# A helical minibinder against a Pseudoalteromonas DUF2383 protein

A proline set within a helix is the landmark of this site on the DUF2383 domain-containing protein from Pseudoalteromonas. The site follows that helix into a loop where an isoleucine sits between two glutamates.

Target sequence: MQRSEKITDIIKVLKGGIDFYSDAKDNIDSNDVRTVFQNMIDEKHKAVTDLQPFAIEEQGEIETGSDTLVDVRKTYTKVMSAIKSNEEHTYIKHLEEVEDKVLEEFDDALEESQPPQCAQVLSQLRERMQICHDKMKALQEATS

Starting binder, 64 residues: MSEEREQEIAFTENRIRLFRRQLARYQAELAESPGDDPELEDHIDEVEDLIRYNERELARLRAQ

All structures and outcomes here are computed predictions, plausible but never measured.

At the start, binder helix 1 laid L18 and F19 over target P53 and I56, paired R15 with target D50, and reached the loop with R25 and Y26. Helix 2 set L50, Y53 and N54 around target T49, while E46 formed a salt bridge with target K15. Each design mutated the running best, initially this binder.

## Design 1: Q22N and Y26K

In silico, the Q22N/Y26K variant's affinity declined relative to the starting binder. In helix 1, Q22 had rested on target I56, while Y26 lay against target I62 and hydrogen-bonded to its backbone. Both replacements turned to target E61, N22 with a hydrogen bond and K26 with a salt bridge. Those polar contacts were probably a poor trade.

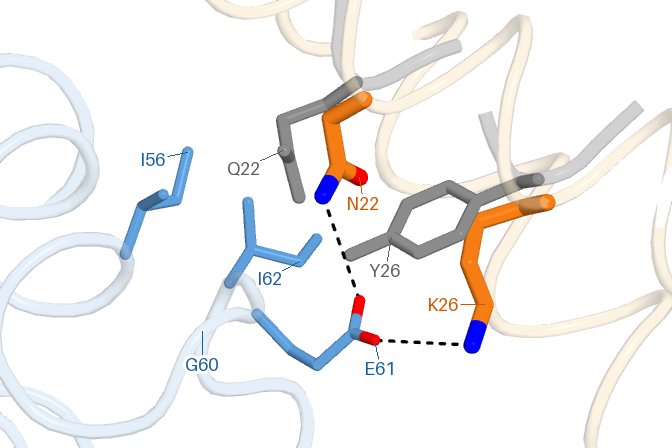
Q22N and Y26K near target I56, G60, E61 and I62, with old side chains gray, new ones orange and target residues blue. These views use one predicted model apiece and draw its polar contacts as dashes; the text counts only contacts that most of the models share.

## Design 2: F19H

Following F19H, predicted binding was sharply reduced. The binder's phenyl ring had covered target Q52, P53 and I56, and with histidine no reliable complex emerged. A smaller, more polar ring presumably suited this largely nonpolar patch badly.

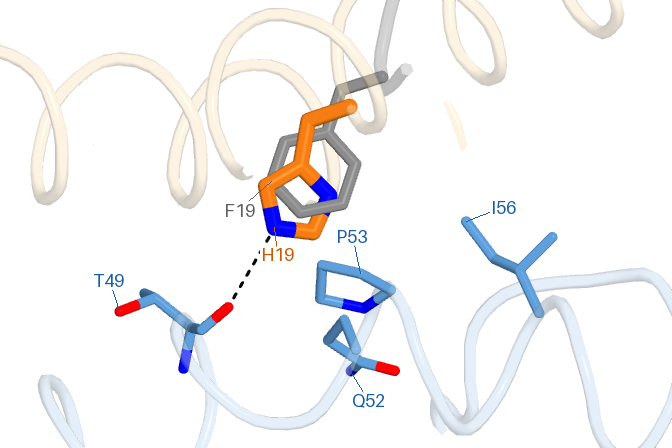
F19H beside target T49, Q52, P53 and I56.

## Design 3: F19L and Y53F

Under F19L and Y53F, modelled affinity moved far downward, and the binder could not be placed with confidence. Leucine kept position 19 hydrophobic but lacked the flat ring, while Y53, against target T49, lost its hydroxyl. I suspect the ring mattered more, though the pair left that unproven.

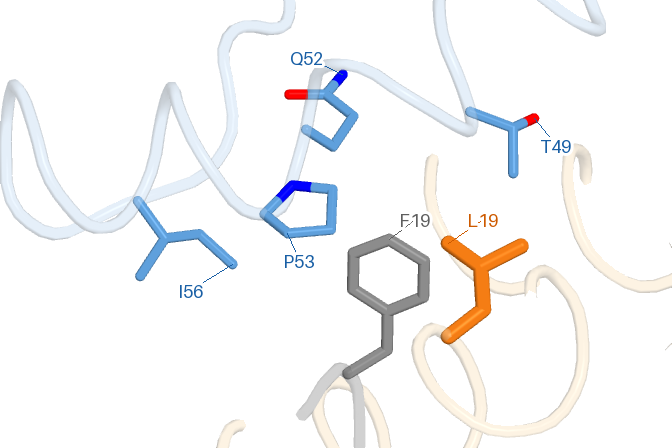
F19L with target T49, Q52, P53 and I56.

## Design 4: D42L

For the D42L variant, predicted affinity rose. D42, in binder helix 2, had made no lasting contact, whereas leucine reached target T64. The added packing may have helped, as may removing a negative charge near an acidic loop. D42L was carried forward.

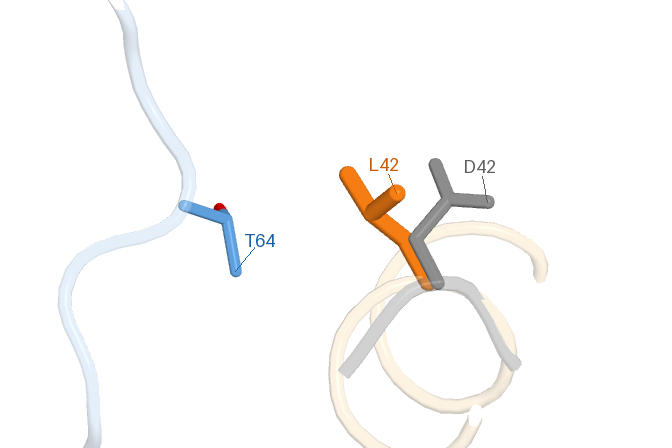
D42L and target T64.

## Design 5: R25Q and Y53F

The R25Q/Y53F variant's computed affinity declined relative to the running best. Binder position 25 lost a glancing contact with target G60, and the ring at 53 shifted from target H45 and T49 to K46 and T49. Binder Q22 also lost its hold on target I56 and the G60 backbone, so the cost may have been partly indirect.

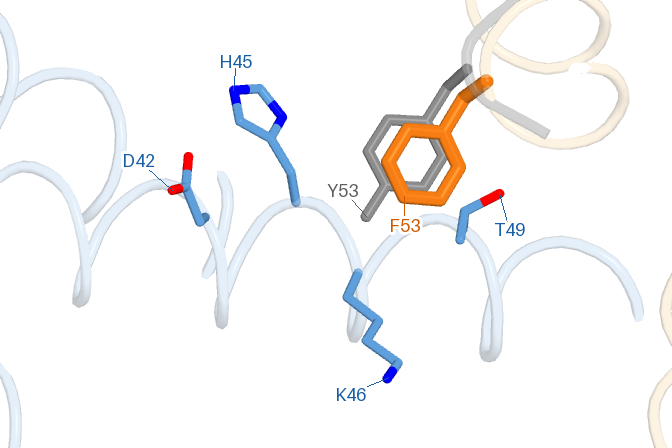
Y53F among target D42, H45, K46 and T49.

## Design 6: E46K and V47P

Following E46K and V47P, modelled binding was greatly reduced. Binder E46 had paired with target K15, and lysine put a like charge there instead. Proline at 47 did contact target I62, but it lacks the amide hydrogen a helix relies on. Repulsion and strain in helix 2 were both plausible causes.

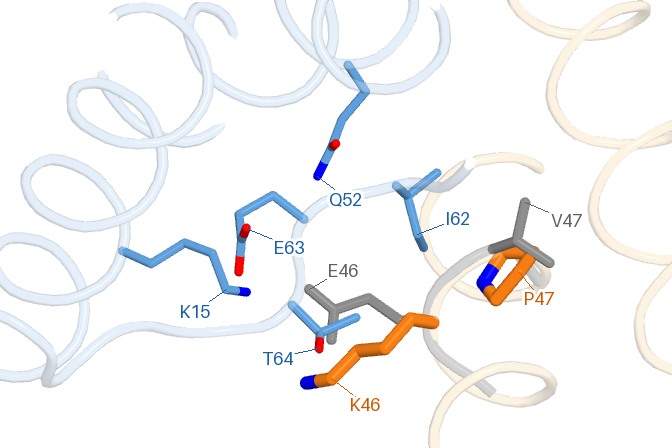
E46K and V47P near target K15, Q52, I62, E63 and T64.

## Design 7: E46Y and L50P

With E46Y and L50P, expected affinity moved steeply downward, leaving no dependable binding geometry. Tyrosine could not supply the charge that had complemented target K15. Proline removed the leucine nestled among target T49, Q52 and I62, and probably distorted helix 2 as well.

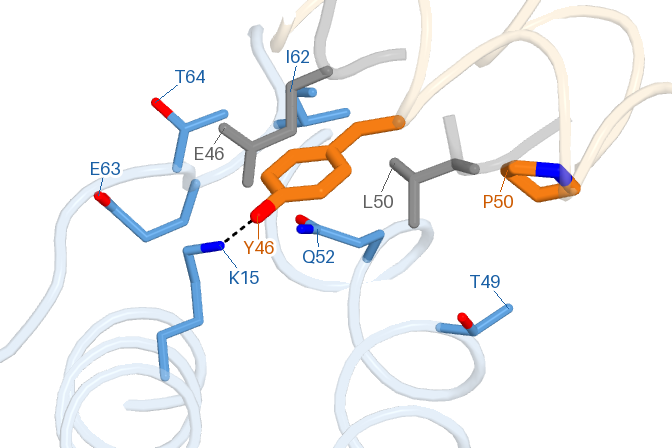
E46Y and L50P with target K15, T49, Q52, I62, E63 and T64.

## Design 8: L18M and Y26M

For the L18M/Y26M variant, predicted affinity fell far, and the binder's placement became uncertain. L18 had sat on target P53 and I56, and Y26 had hydrogen-bonded to the backbone of target I62. Flexible methionines, with no hydroxyl to offer, may have loosened helix 1 at both points.

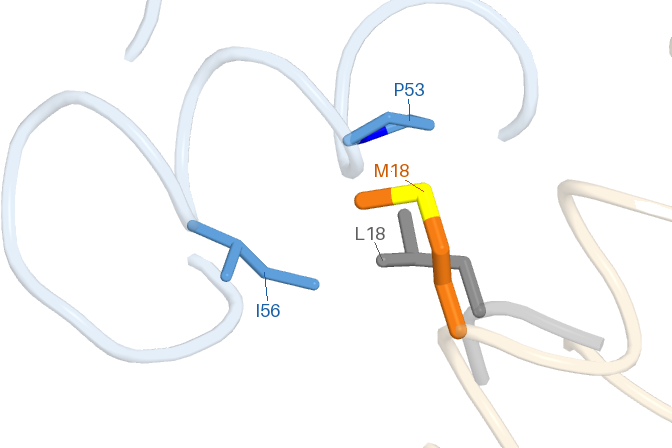
L18M beside target P53 and I56.

## Design 9: L18I and H43L

In silico, the L18I/H43L variant's affinity improved over the running best. Binder I18 kept target P53 but let go of I56. In helix 2, H43 had lain against target E61 and T64, whereas leucine settled on I62, a natural hydrophobic match. Neither mutation was tested alone, and both were kept alongside D42L.

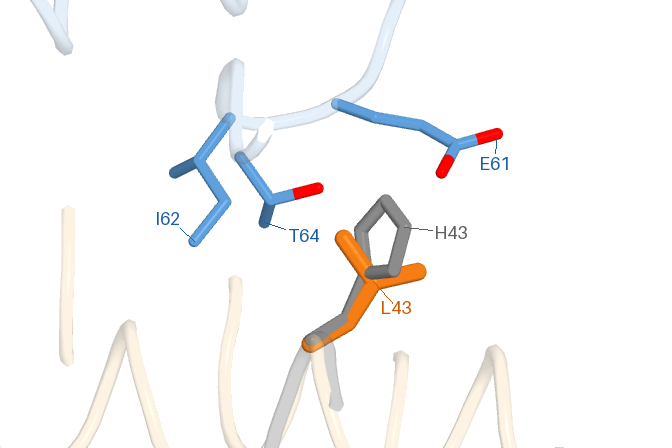
H43L near target E61, I62 and T64.

## Design 10: Q22P and L50A

After Q22P and L50A, computed binding was much weaker. Binder P22 still touched target I56, but lost the hydrogen bond to the G60 backbone and likely strained helix 1. Alanine only grazed target T49, where leucine had spanned T49, Q52 and I62. A new salt bridge from binder R21 to target E57 evidently could not compensate.

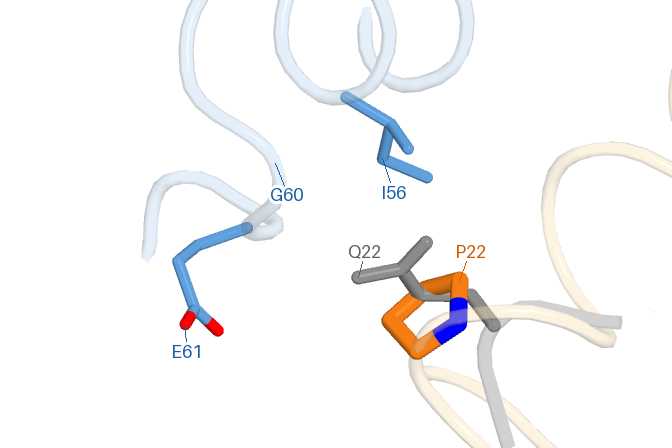
Q22P with target I56, G60 and E61.

## Design 11: F19N and V47L

Under F19N and V47L, predicted affinity dropped steeply, with no trustworthy complex. Asparagine offered a small polar amide to target P53 and I56, probably repeating histidine's problem. Binder V47 had only brushed target I62, and the effect of enlarging it could not be separated.

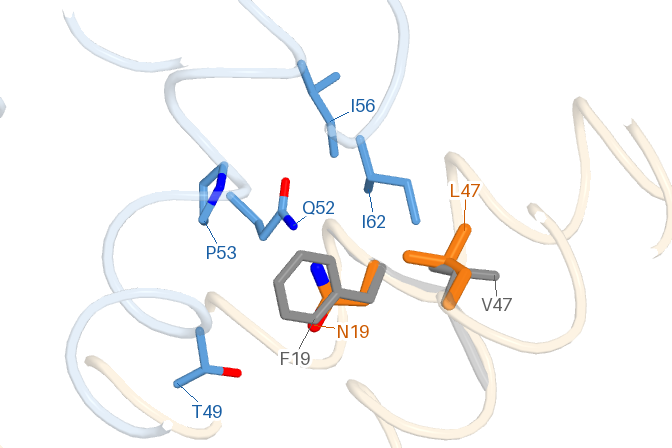
F19N and V47L laid onto the earlier design's pose, with target T49, Q52, P53, I56 and I62.

## Design 12: Q22L and N54Q

For the Q22L/N54Q variant, modelled affinity fell below the running best. Binder L22 stayed on target I56 but could not hydrogen-bond to the G60 backbone. Binder Q54 leaned on target T49, where asparagine had made a hydrogen bond. Packing apparently did not make up for the lost bonds, even with new salt bridges elsewhere.

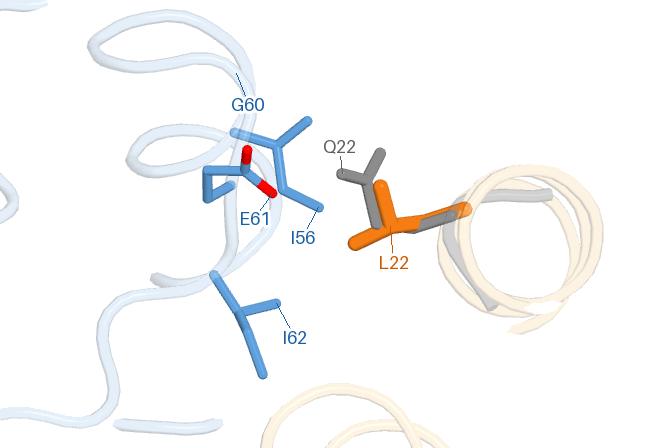
Q22L beside target I56, G60, E61 and I62.

## Design 13: L43N and L50K

The L43N/L50K variant's computed affinity declined severely, and no clear binding mode remained. Both binder leucines had contacted target I62. An amide and a charged amine are costly to strip of water, which probably made them poor partners for it.

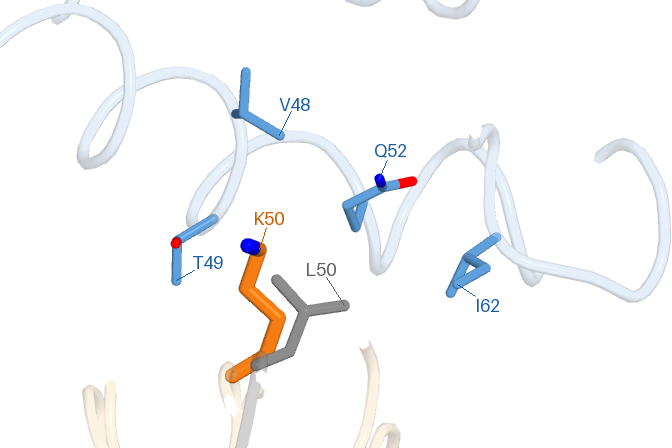
L50K among target V48, T49, Q52 and I62.

## Design 14: L42G and L43K

Following L42G and L43K, predicted binding was essentially unaltered. Glycine gave up target T64, while lysine exchanged packing on target I62 for a salt bridge with E61, and binder Y26 picked up packing on I62. Gains may have balanced losses, or position 42 may mainly have needed to lose its aspartate. The running best kept both leucines.

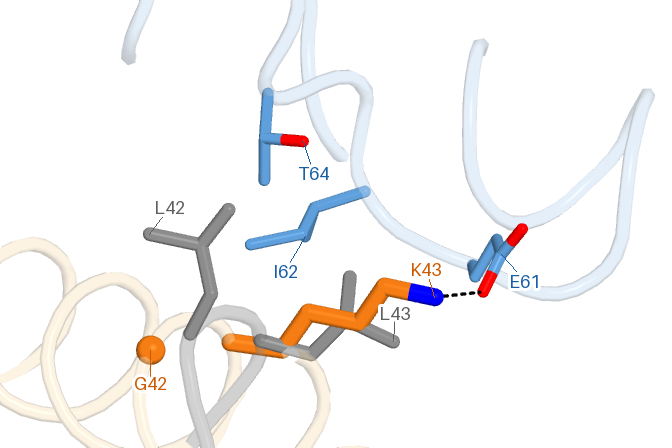
L43K and L42G near target E61, I62 and T64.

## Design 15: Y26W and V47L

Under Y26W and V47L, modelled affinity moved sharply downward. Tryptophan lay against target E61 and I62 without tyrosine's backbone hydrogen bond. Binder L47 engaged target I62, while binder L43 shifted from there to target T64. The extra bulk may have crowded the loop.

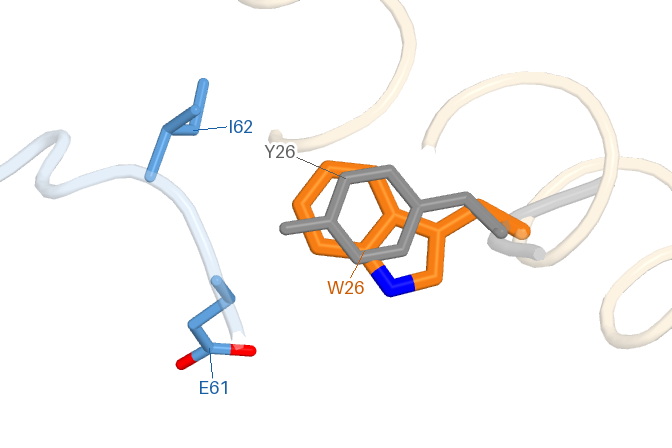
Y26W with target E61 and I62.

## Design 16: V47K and Y53N

For the V47K/Y53N variant, expected affinity fell a long way, and the binder found no convincing position. Lysine brought a charge close to hydrophobic target I62, and asparagine removed the ring that had covered target T49. Either could have unseated helix 2.

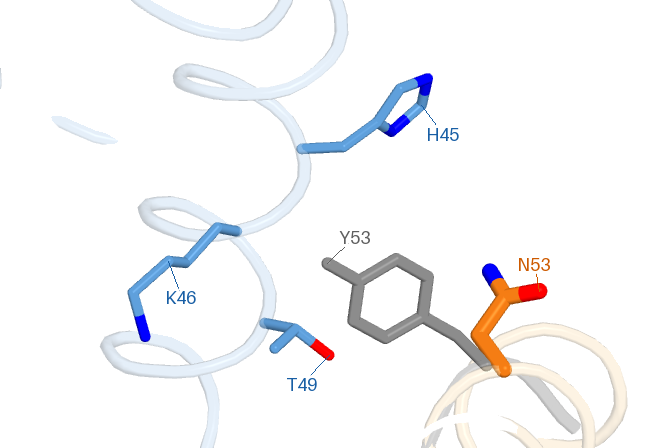
Y53N laid onto the earlier design's pose, with target H45, K46 and T49.

## Design 17: F19H and E46Q

In silico, the F19H/E46Q variant's affinity declined greatly, again without a reliable complex. F19H alone had already done as much in an earlier background. E46Q neutralized the partner of target K15, but any cost of its own was masked.

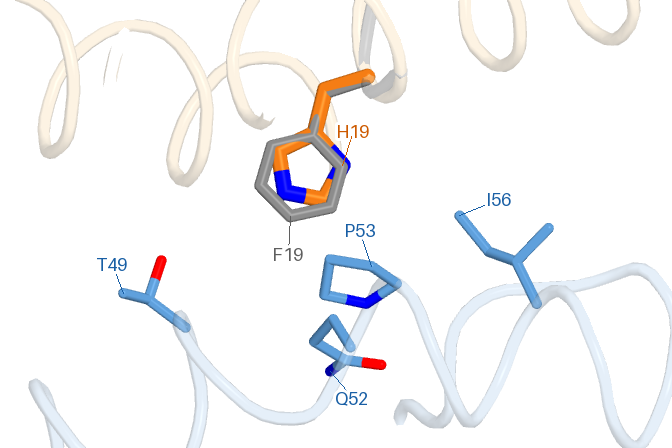
F19H laid onto the earlier design's pose, with target T49, Q52, P53 and I56.

## Design 18: R15K and E57L

Following R15K and E57L, predicted binding was enhanced. Like arginine, binder K15 paired with target D50 and lay on P53, but it also hydrogen-bonded to target T49, despite the like charge of target K46 nearby. Binder N54 lost its own bond to T49, while binder F11 gained target D50 and V121, and Y53 gained target H45. At binder position 57, previously out of contact, leucine merely skimmed target K46. Both mutations were carried forward.

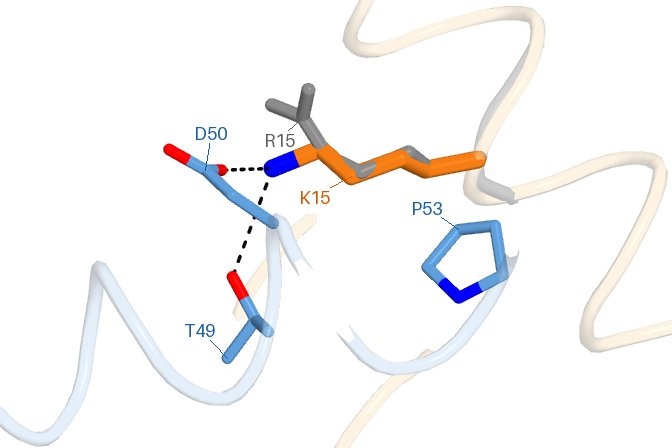
R15K beside target T49, D50 and P53.

## Design 19: K15R and Q64M

Under K15R and Q64M, computed affinity moved downward. Arginine kept the salt bridge with target D50, but the hydrogen bond to target T49 passed back to binder N54, and the contacts just gained by F11 and Y53 disappeared. The binder's terminal residue 64 made no steady contact in either form. Since L57 remained, this pointed to lysine as the likelier source of the previous gain, without strictly isolating it.

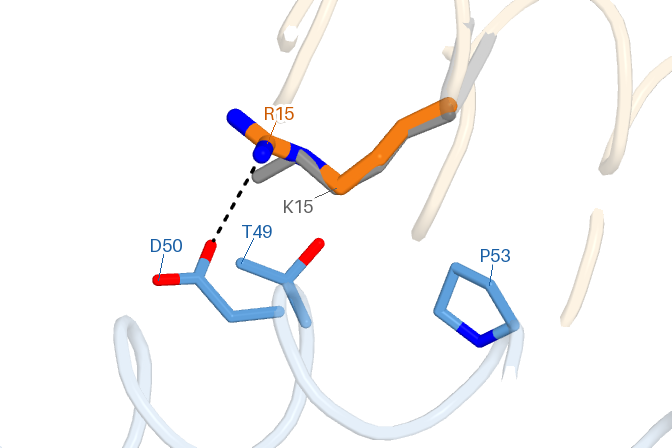
K15R beside target T49, D50 and P53.

## What this target wants

The best binder overall was design 18, carrying R15K, L18I, D42L, H43L and E57L. It had a confidently modelled interface and was predicted to bind far better than the start.

Final sequence: MSEEREQEIAFTENKIRIFRRQLARYQAELAESPGDDPELELLIDEVEDLIRYNERLLARLRAQ

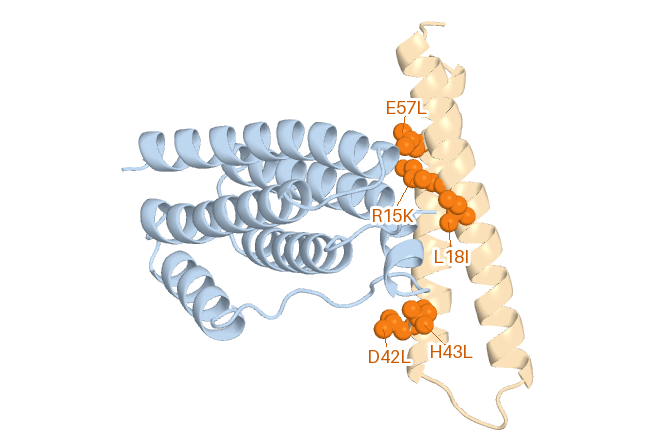
The final complex, with the target pale blue, the binder pale orange and side chains that differ from the start as orange spheres.

On binder helix 1, the predictions favored phenylalanine at 19 over target Q52, P53 and I56, with a branched hydrophobic neighbor at 18. They leaned toward lysine at 15, engaging target T49 and D50 while binder F11 reached target V121. They also favored glutamine at 22 and tyrosine at 26, which hydrogen-bonded to the target loop's backbone at G60 and I62.

On helix 2, they favored glutamate at 46 opposite target K15, leucine at 50 among target T49, Q52 and I62, and retaining V47 and Y53. Leucines suited 42 and 43, although glycine and lysine together did about as well.

Most of these preferences came from paired mutations, and only F19H and D42L were tested alone. With that caution, the predictions argued against replacing binder F19, putting proline into either helix, giving up the hydrogen bonds to the target loop, facing target K15 with a positive charge, and making binder position 50 small or charged.